Reshaping a nanobody against a Roseburia DUF4288 protein

A tryptophan, set between an isoleucine and an aspartate on a strand near the C terminus, is the most distinctive residue of this binding site, which also takes in a nearby helix. The target is a DUF4288 domain-containing protein from Roseburia sp. 1XD42-69, possibly just one domain of it, and the binder is a 126-residue nanobody. All structures and binding effects here are predicted by computer, not measured at the bench.

Target sequence: MKYYHAAPREIMVKIAGEGIIKKSWDGMVYLCKEAVDSCKFLIMRGMKEMSVIEIELDENEVAESYDHSEAFFKCKAYMHNGDIKLTGKERIWDYSFNV

Starting nanobody: QVQLQESGGGLVQAGGSLRLSCAASGGDLSNAIVAWFRQAPGKAREFAAGISWSTGTKDYEDSVKGRFTISRDNAKNTMYLQMNSLKPEDTAVYYCAALRGEGSGLPNYGPFQRYWGKGTQVTVSS

Modelled complex:
């Protein structure tokens, strides 16, 4: 299954170069099923420039997140427990949003 | 397409210095972040230093901050990494990378282009 992770462009440079998406403080990597949906949380934090990486994961490696952000943004978020190792062939896109 | 060639690696004693070069050809680095990554044997590749080609904004991994200095020469299409106060733990293959995407308007996306050099060995002996 394909999942999407958004990050600031300078962070995505590190992700792509290191070949790993590091877990956040809560031990999770947050994902969406749609590329633009993965950007929504960063846009709400005031970010206009970001990158999105497409990741192939098994459905048993992710769990659906039921935080209040889903109801507000009308999108589903998913969680991966721990770091995600990359193959180095993942598709990455730059996104630019005007507010 | 952009081709990257590293040079300046070698063997040096702890406390010594090296200067790595990364020459770009076959394109320009406009709108790229150009960076050094390093990989020690049996370890994951890690970011060491990066520079935005357009703005000159620099970023460093904490373990090299204050010892390494990244710079660029636009006229020569070349990036440099000055490595001072080298430690045995700095021993690694150092890779030059150029990473850029395309962006305009709203919403906008395009392919993220990734270019890598072949790497240059840096060995720091105690």
């Amino acid at each position: 299954m394909k999942y999407y992770h958004a990050a600031p462009r300078e962070i995505m440079v590190k992700i792509a170069g290191e070949g790993i998406i590091k877990k956040s403080w809560d031990g999770m990597v947050y994902l969406c099923k749609e590329a633009v949906d993965s950007c929504k949380f960063l846009i709400m934090r005031g970010m206009k420039e970001m990158s999105v990486i497409e990741i192939e994961l098994d459905e048993n490696e992710v769990a659906e997140s039921y935080d209040h952000s889903e109801a507000f943004f009308k999108c589903k978020a998913y969680m991966h427990n721990g770091d995600i190792k990359l193959t180095g062939k993942e598709r990455i896109w730059d996104y630019s949003f005007n507010v | 397409q952009v081709q990257l060639q590293e040079s300046g690696g070698g063997l040096v004693q702890a406390g010594g210095s090296l200067r790595l070069s990364c020459a770009a050809s076959g394109g320009d680095l406009s709108n790229a972040i150009v960076a050094w990554f390093r990989q020690a044997p049996g370890k994951a590749r890690e970011f060491a230093a990066g520079i935005s080609w357009s703005t000159g904004t620099k970023d460093y991994e904490d373990s090299v901050k204050g010892r390494f200095t990244i710079s660029r020469d636009n006229a020569k299409n070349t990036m440099y990494l000055q490595m001072n106060s080298l430690k045995p733990e700095d021993t690694a293959v150092y890779y030059c990378a150029a990473l850029r995407g395309e962006g305009s308007g709203l919403p906008n996306y395009g392919p993220f282009q990734r270019y890598w050099g072949k790497g240059t060995q840096v060995t720091v002996s105690s």

Numbering runs sequentially along each chain, without an antibody scheme. At the start, the nanobody's I33, F37, F47, L99 and W116 rest on the target helix spanning R9 to E18, and its D59 pairs with target K14. CDR3 reaches the strand carrying the tryptophan, W93. Each round makes substitutions in the working design, the best so far, and is compared with it.

Round 1 tries N31D in CDR1. After this substitution, the predicted affinity is about the same. N31 makes a backbone hydrogen bond with target R9, whereas D31 has no lasting contact, and the nanobody's I33 picks up target E10. The bond seems dispensable or compensated, and N31 stays.

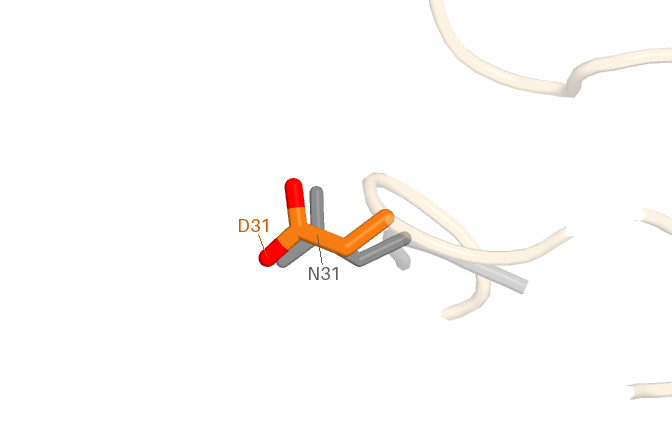
N31D, with no target residue near enough to draw; close-ups show the old side chain in gray, the new in orange and target residues in blue. Throughout, dashed lines are the polar contacts of just the one model drawn; some don't hold up in repeat predictions, and the text doesn't count them.

Round 2 places R100T in CDR3. It seems highly unfavorable to predicted binding. R100 only grazes target R9 and D94, yet the variant cannot be placed reliably on the target. Such light contacts do not explain the loss; perhaps the arginine supports the loop's shape.

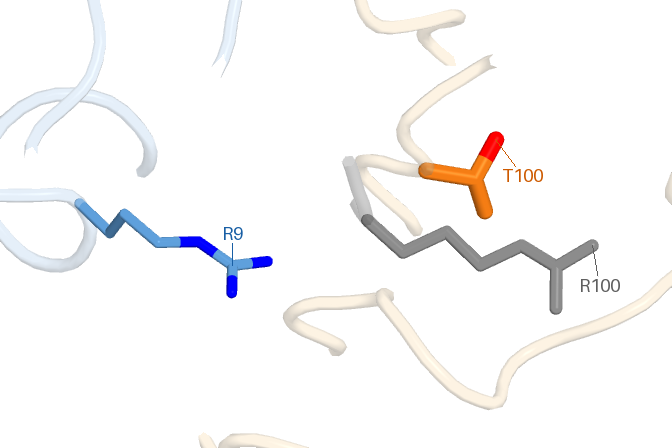
R100T beside target R9.

Round 3 combines I33Y in CDR1 with R114W in CDR3. The variant is predicted to bind less strongly. I33 normally packs against target R9 and V13, and R114 hydrogen-bonds to the backbone of target G88 and E90. Two bulky rings might crowd these spots, but the resulting complex is too uncertain to tell.

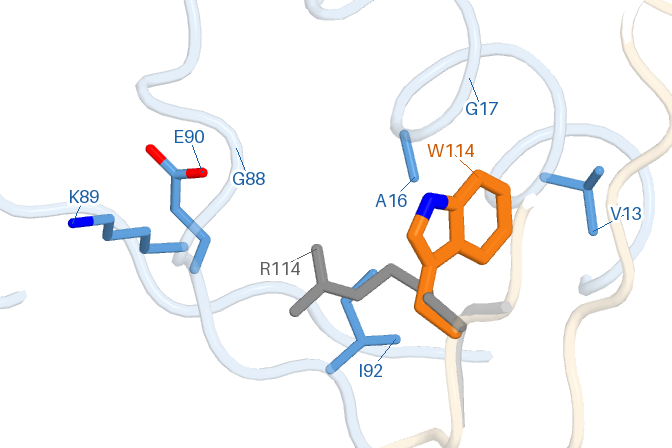
R114W among target V13, A16, G17, G88, E90 and I92.

Round 4 tests G101D/P111K in CDR3. With this pair, the computed affinity is much lower. G101 has a backbone hydrogen bond with target D94, and P111 brushes target I92 and W93. No dependable binding mode emerges. An aspartate might repel D94, and replacing glycine or proline may alter the loop's conformation.

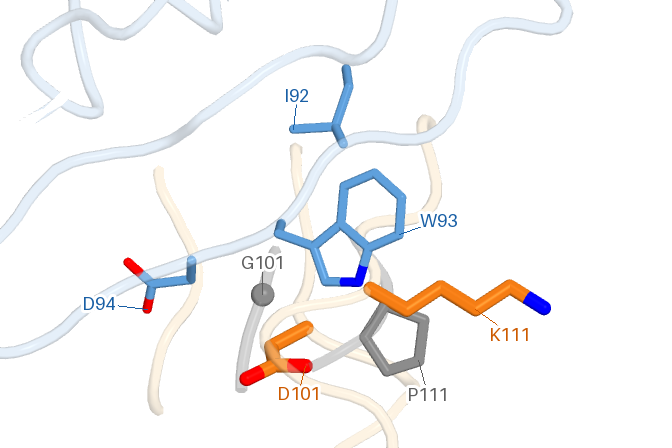
G101D/P111K near target I92, W93 and D94.

Round 5 brings D59E in CDR2 and L106I in CDR3. The pair appears unfavorable to modelled binding. D59 forms the salt bridge with target K14, while L106 just reaches target S96. Both substitutions are conservative, yet the variant's placement is uncertain, and the contacts do not reveal why.

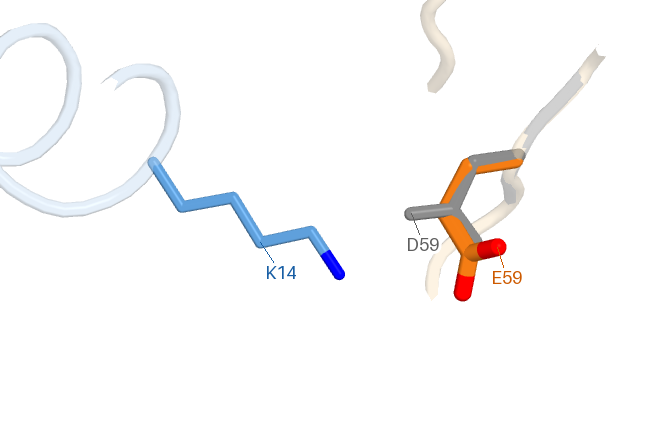
D59E beside target K14, with the variant laid onto the earlier design's pose.

Round 6 introduces G105K/N108K in CDR3. This variant is expected to bind less strongly. G105 lightly touches target S96, and N108 has no regular partner. With no trustworthy structure for the variant, added positive charge and lost glycine flexibility are only possible causes.

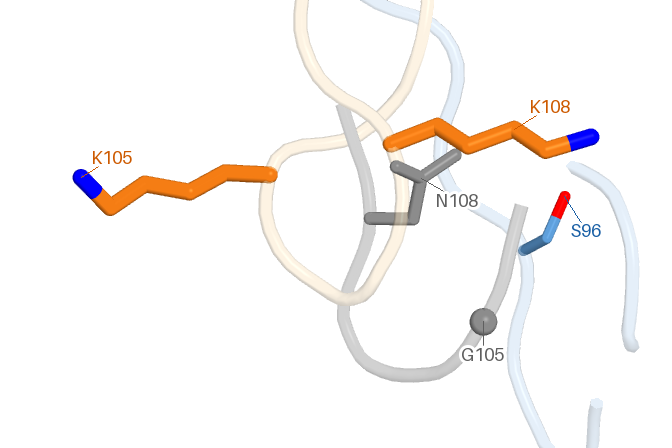
G105K/N108K near target S96.

Round 7 makes I33S in CDR1. Afterward, the predicted affinity is lower, and the nanobody finds no reliable position. Serine is small and polar, so it likely cannot replace the isoleucine's packing on target R9 and V13. The working design is still the starting sequence.

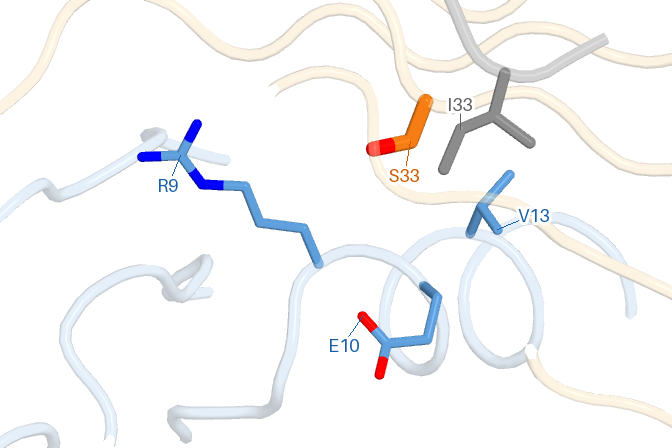
I33S facing target R9, E10 and V13.

Round 8 pairs K58T in CDR2 with G110R in CDR3. The combination seems favorable to predicted binding. Neither residue at 58 holds a target contact. G110 only skims target I92 and W93, but R110 makes a backbone-to-backbone hydrogen bond with target D94, and neighboring P111 now packs on W93. This suggests that CDR3 lies better along the strand, though neither substitution is tested alone. Both enter the working design.

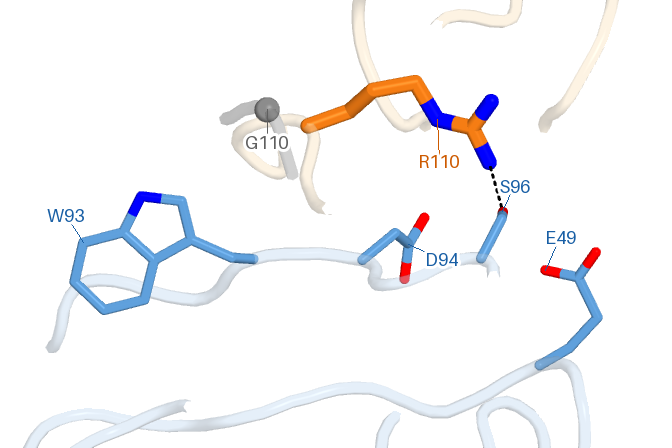
G110R near target E49, W93, D94 and S96.

Round 9 tries F112V in CDR3. The variant is predicted to bind much more strongly. Valine keeps the phenylalanine's backbone pairing with target I92 and its packing on I92 and D94, and adds W93. The nanobody's L99 gains target M12 and A16, and its F37 gains K14, although its R114 loses the bond to G88. Valine favors strand conformations, and its smaller size may let the nanobody settle closer to the helix. F112V is kept.

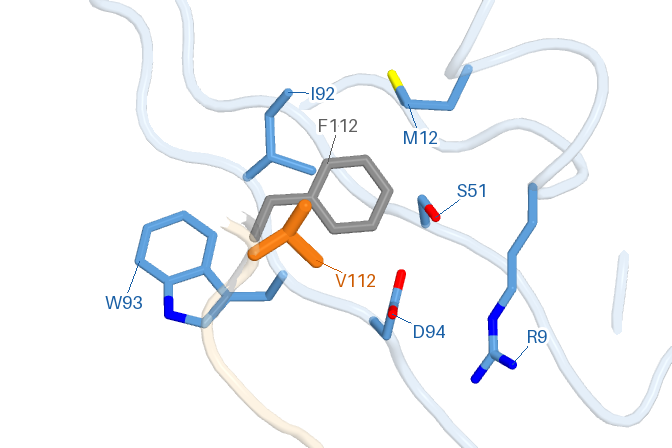
F112V among target R9, M12, S51, I92, W93 and D94.

Round 10 tests G101K/R110N in CDR3. After these substitutions, the computed affinity is lower. N110 preserves the backbone bond with target D94. Where G101 hardly touches D94, K101 packs against it but also brings a positive charge close to target R9. That repulsion may outweigh the contacts that the nanobody's R114 gains with target G88 and E90.

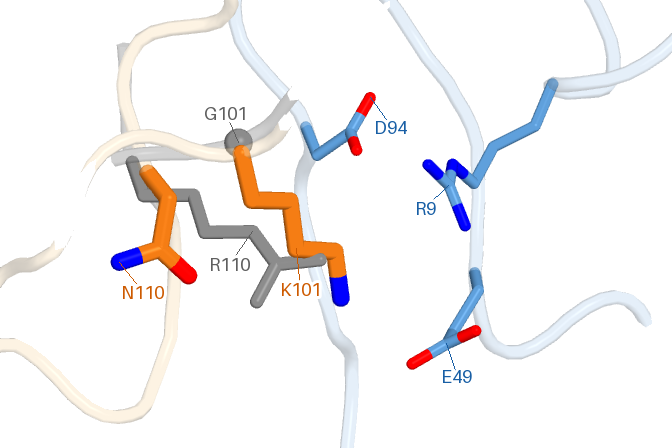
G101K/R110N near target R9, E49 and D94.

Round 11 places R110P/R114Y in CDR3. The pair looks highly unfavorable to modelled binding. Proline has no amide hydrogen to donate, and the backbone bond with target D94 disappears, as does the one between the nanobody's N108 and target S96. Packing of Y109 on target W93 and of L99 on target A16 goes too. R114, which by now has a salt bridge with target E90 and rests on I92, gives way to a tyrosine that bonds to the helix backbone at V13 and G17. Disrupted strand pairing is a plausible cause, though either substitution could contribute.

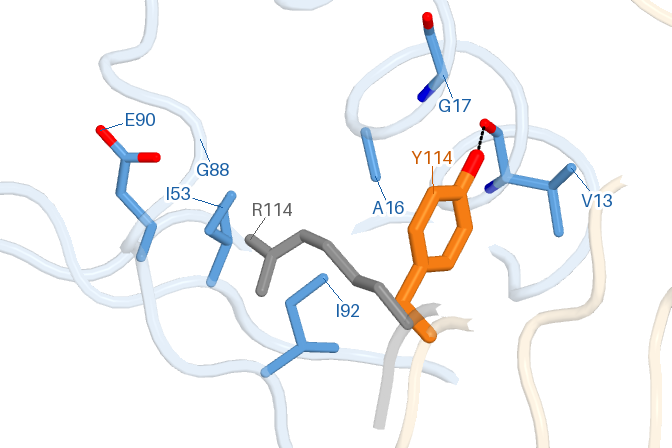
R114Y among target V13, A16, G17, E90 and I92.

Round 12 makes R114H alone. This variant is expected to bind less strongly. The shorter, mostly neutral histidine gives up arginine's contacts with target E90 and I92. It packs on target A16 instead, while the nanobody's L99 loses that residue, so the exchange apparently brings little in return.

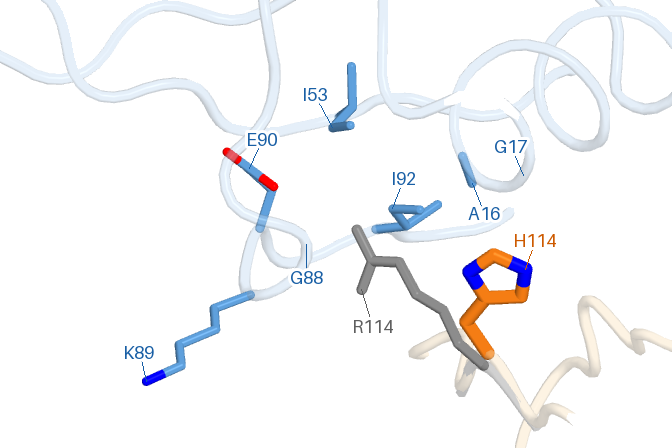
R114H near target A16, G17, E90 and I92.

Round 13 combines L99I/R110F in CDR3. The predicted affinity is then much lower. Leucine covers target M12, V13 and A16, but isoleucine, which branches closer to the backbone, reaches only V13. F110 retains the backbone bond with target D94, while the nanobody's R114 loses its salt bridge with E90. Thinner packing on the helix may account for part of the drop.

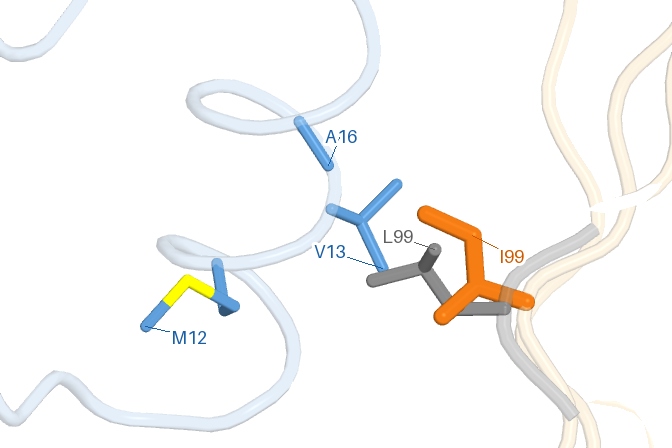
L99I facing target M12, V13 and A16.

Round 14 pairs D59N in CDR2 with R110N in CDR3. Together they seem inconsequential for predicted binding. N59 loses the salt bridge with target K14, and N110 keeps the backbone bond with target D94. Unless the effects cancel, neither original charge is essential, which points toward G101K as the trouble in round 10. The working design is unchanged.

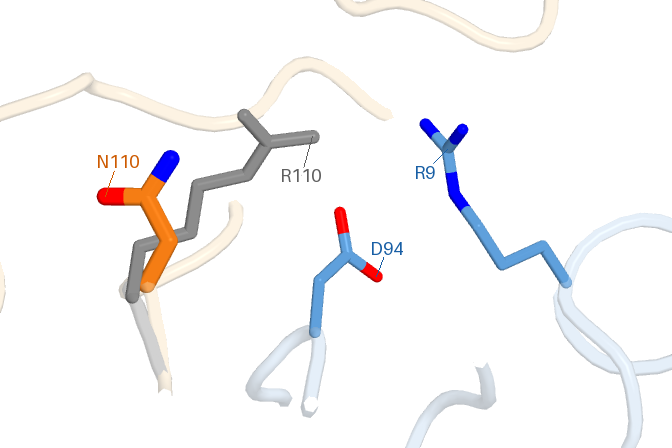
R110N near target R9 and D94.

Round 15 tries L99F/R114M in CDR3. The variant is predicted to bind more strongly. F99 keeps target M12, V13 and A16 and extends to R9 and I92, spanning helix and strand. M114 trades the contacts with target E90 and I92 for packing on A16. Histidine made a similar trade and fared worse, so the broad phenyl ring is an appealing explanation, but methionine may also fit better. Both substitutions are carried forward.

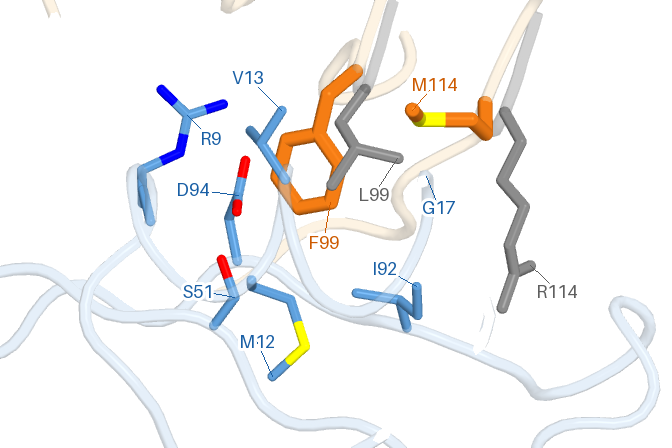
L99F/R114M among target R9, M12, V13, G17, I92 and D94.

Round 16 tests F99Q/R110F in CDR3. With these, the computed affinity is lower. Glutamine holds target M12 and V13 but lets go of R9, A16 and I92, while F110 again keeps the backbone bond with target D94. A polar amide probably suits this greasy patch poorly, although a cost from F110 cannot be excluded.

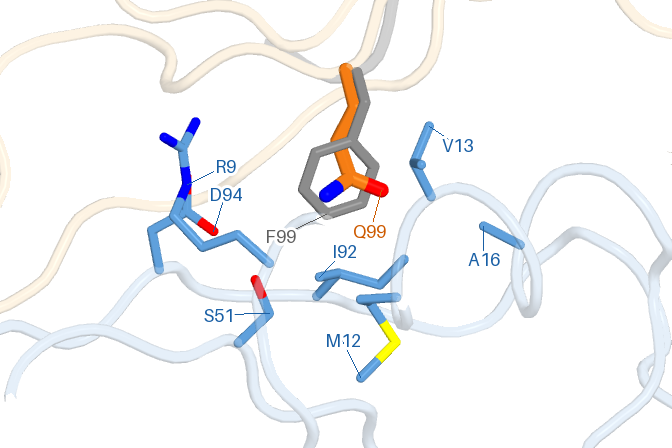
F99Q near target R9, M12, V13, A16 and I92.

The best design is that of round 15, carrying K58T/L99F/G110R/F112V/R114M. Its modelled interface is confident, and it is predicted to bind much more strongly than the start.

Final nanobody: QVQLQESGGGLVQAGGSLRLSCAASGGDLSNAIVAWFRQAPGKAREFAAGISWSTGTTDYEDSVKGRFTISRDNAKNTMYLQMNSLKPEDTAVYYCAAFRGEGSGLPNYRPVQMYWGKGTQVTVSS

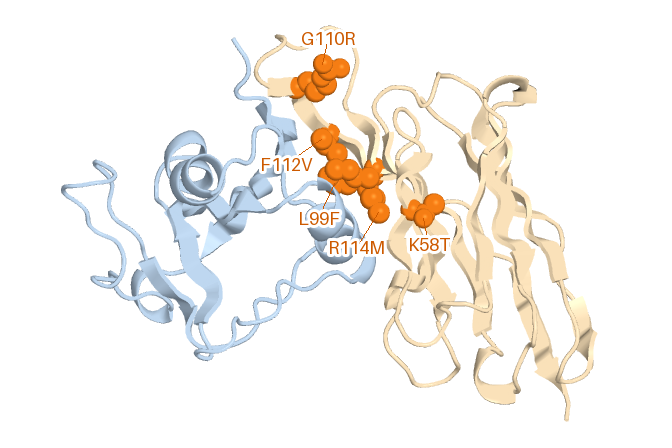
The final complex, with the target in pale blue, the nanobody in pale orange and side chains that differ from the start as orange spheres.

The predictions favor a binder that pairs its backbone with the target's strand while covering the helix with hydrophobic side chains. Nanobody positions 108, 110 and 112 bond to target S96, D94 and I92, and Y109 and P111 pack on W93. Valine is clearly preferred to phenylalanine at 112, and arginine or asparagine appears to serve at 110. On the helix, the models favor phenylalanine at 99 accompanied by methionine at 114, along with the original I33, F37, F47 and W116.

The predictions argue against R100T, I33S and R114H, each unfavorable alone. Less firmly, since they come in pairs, they discourage proline at 110, a charge at 101, isoleucine or glutamine at 99, and large rings at 114. The salt bridges with target K14 and E90 appear to matter less than close packing and an intact backbone pairing.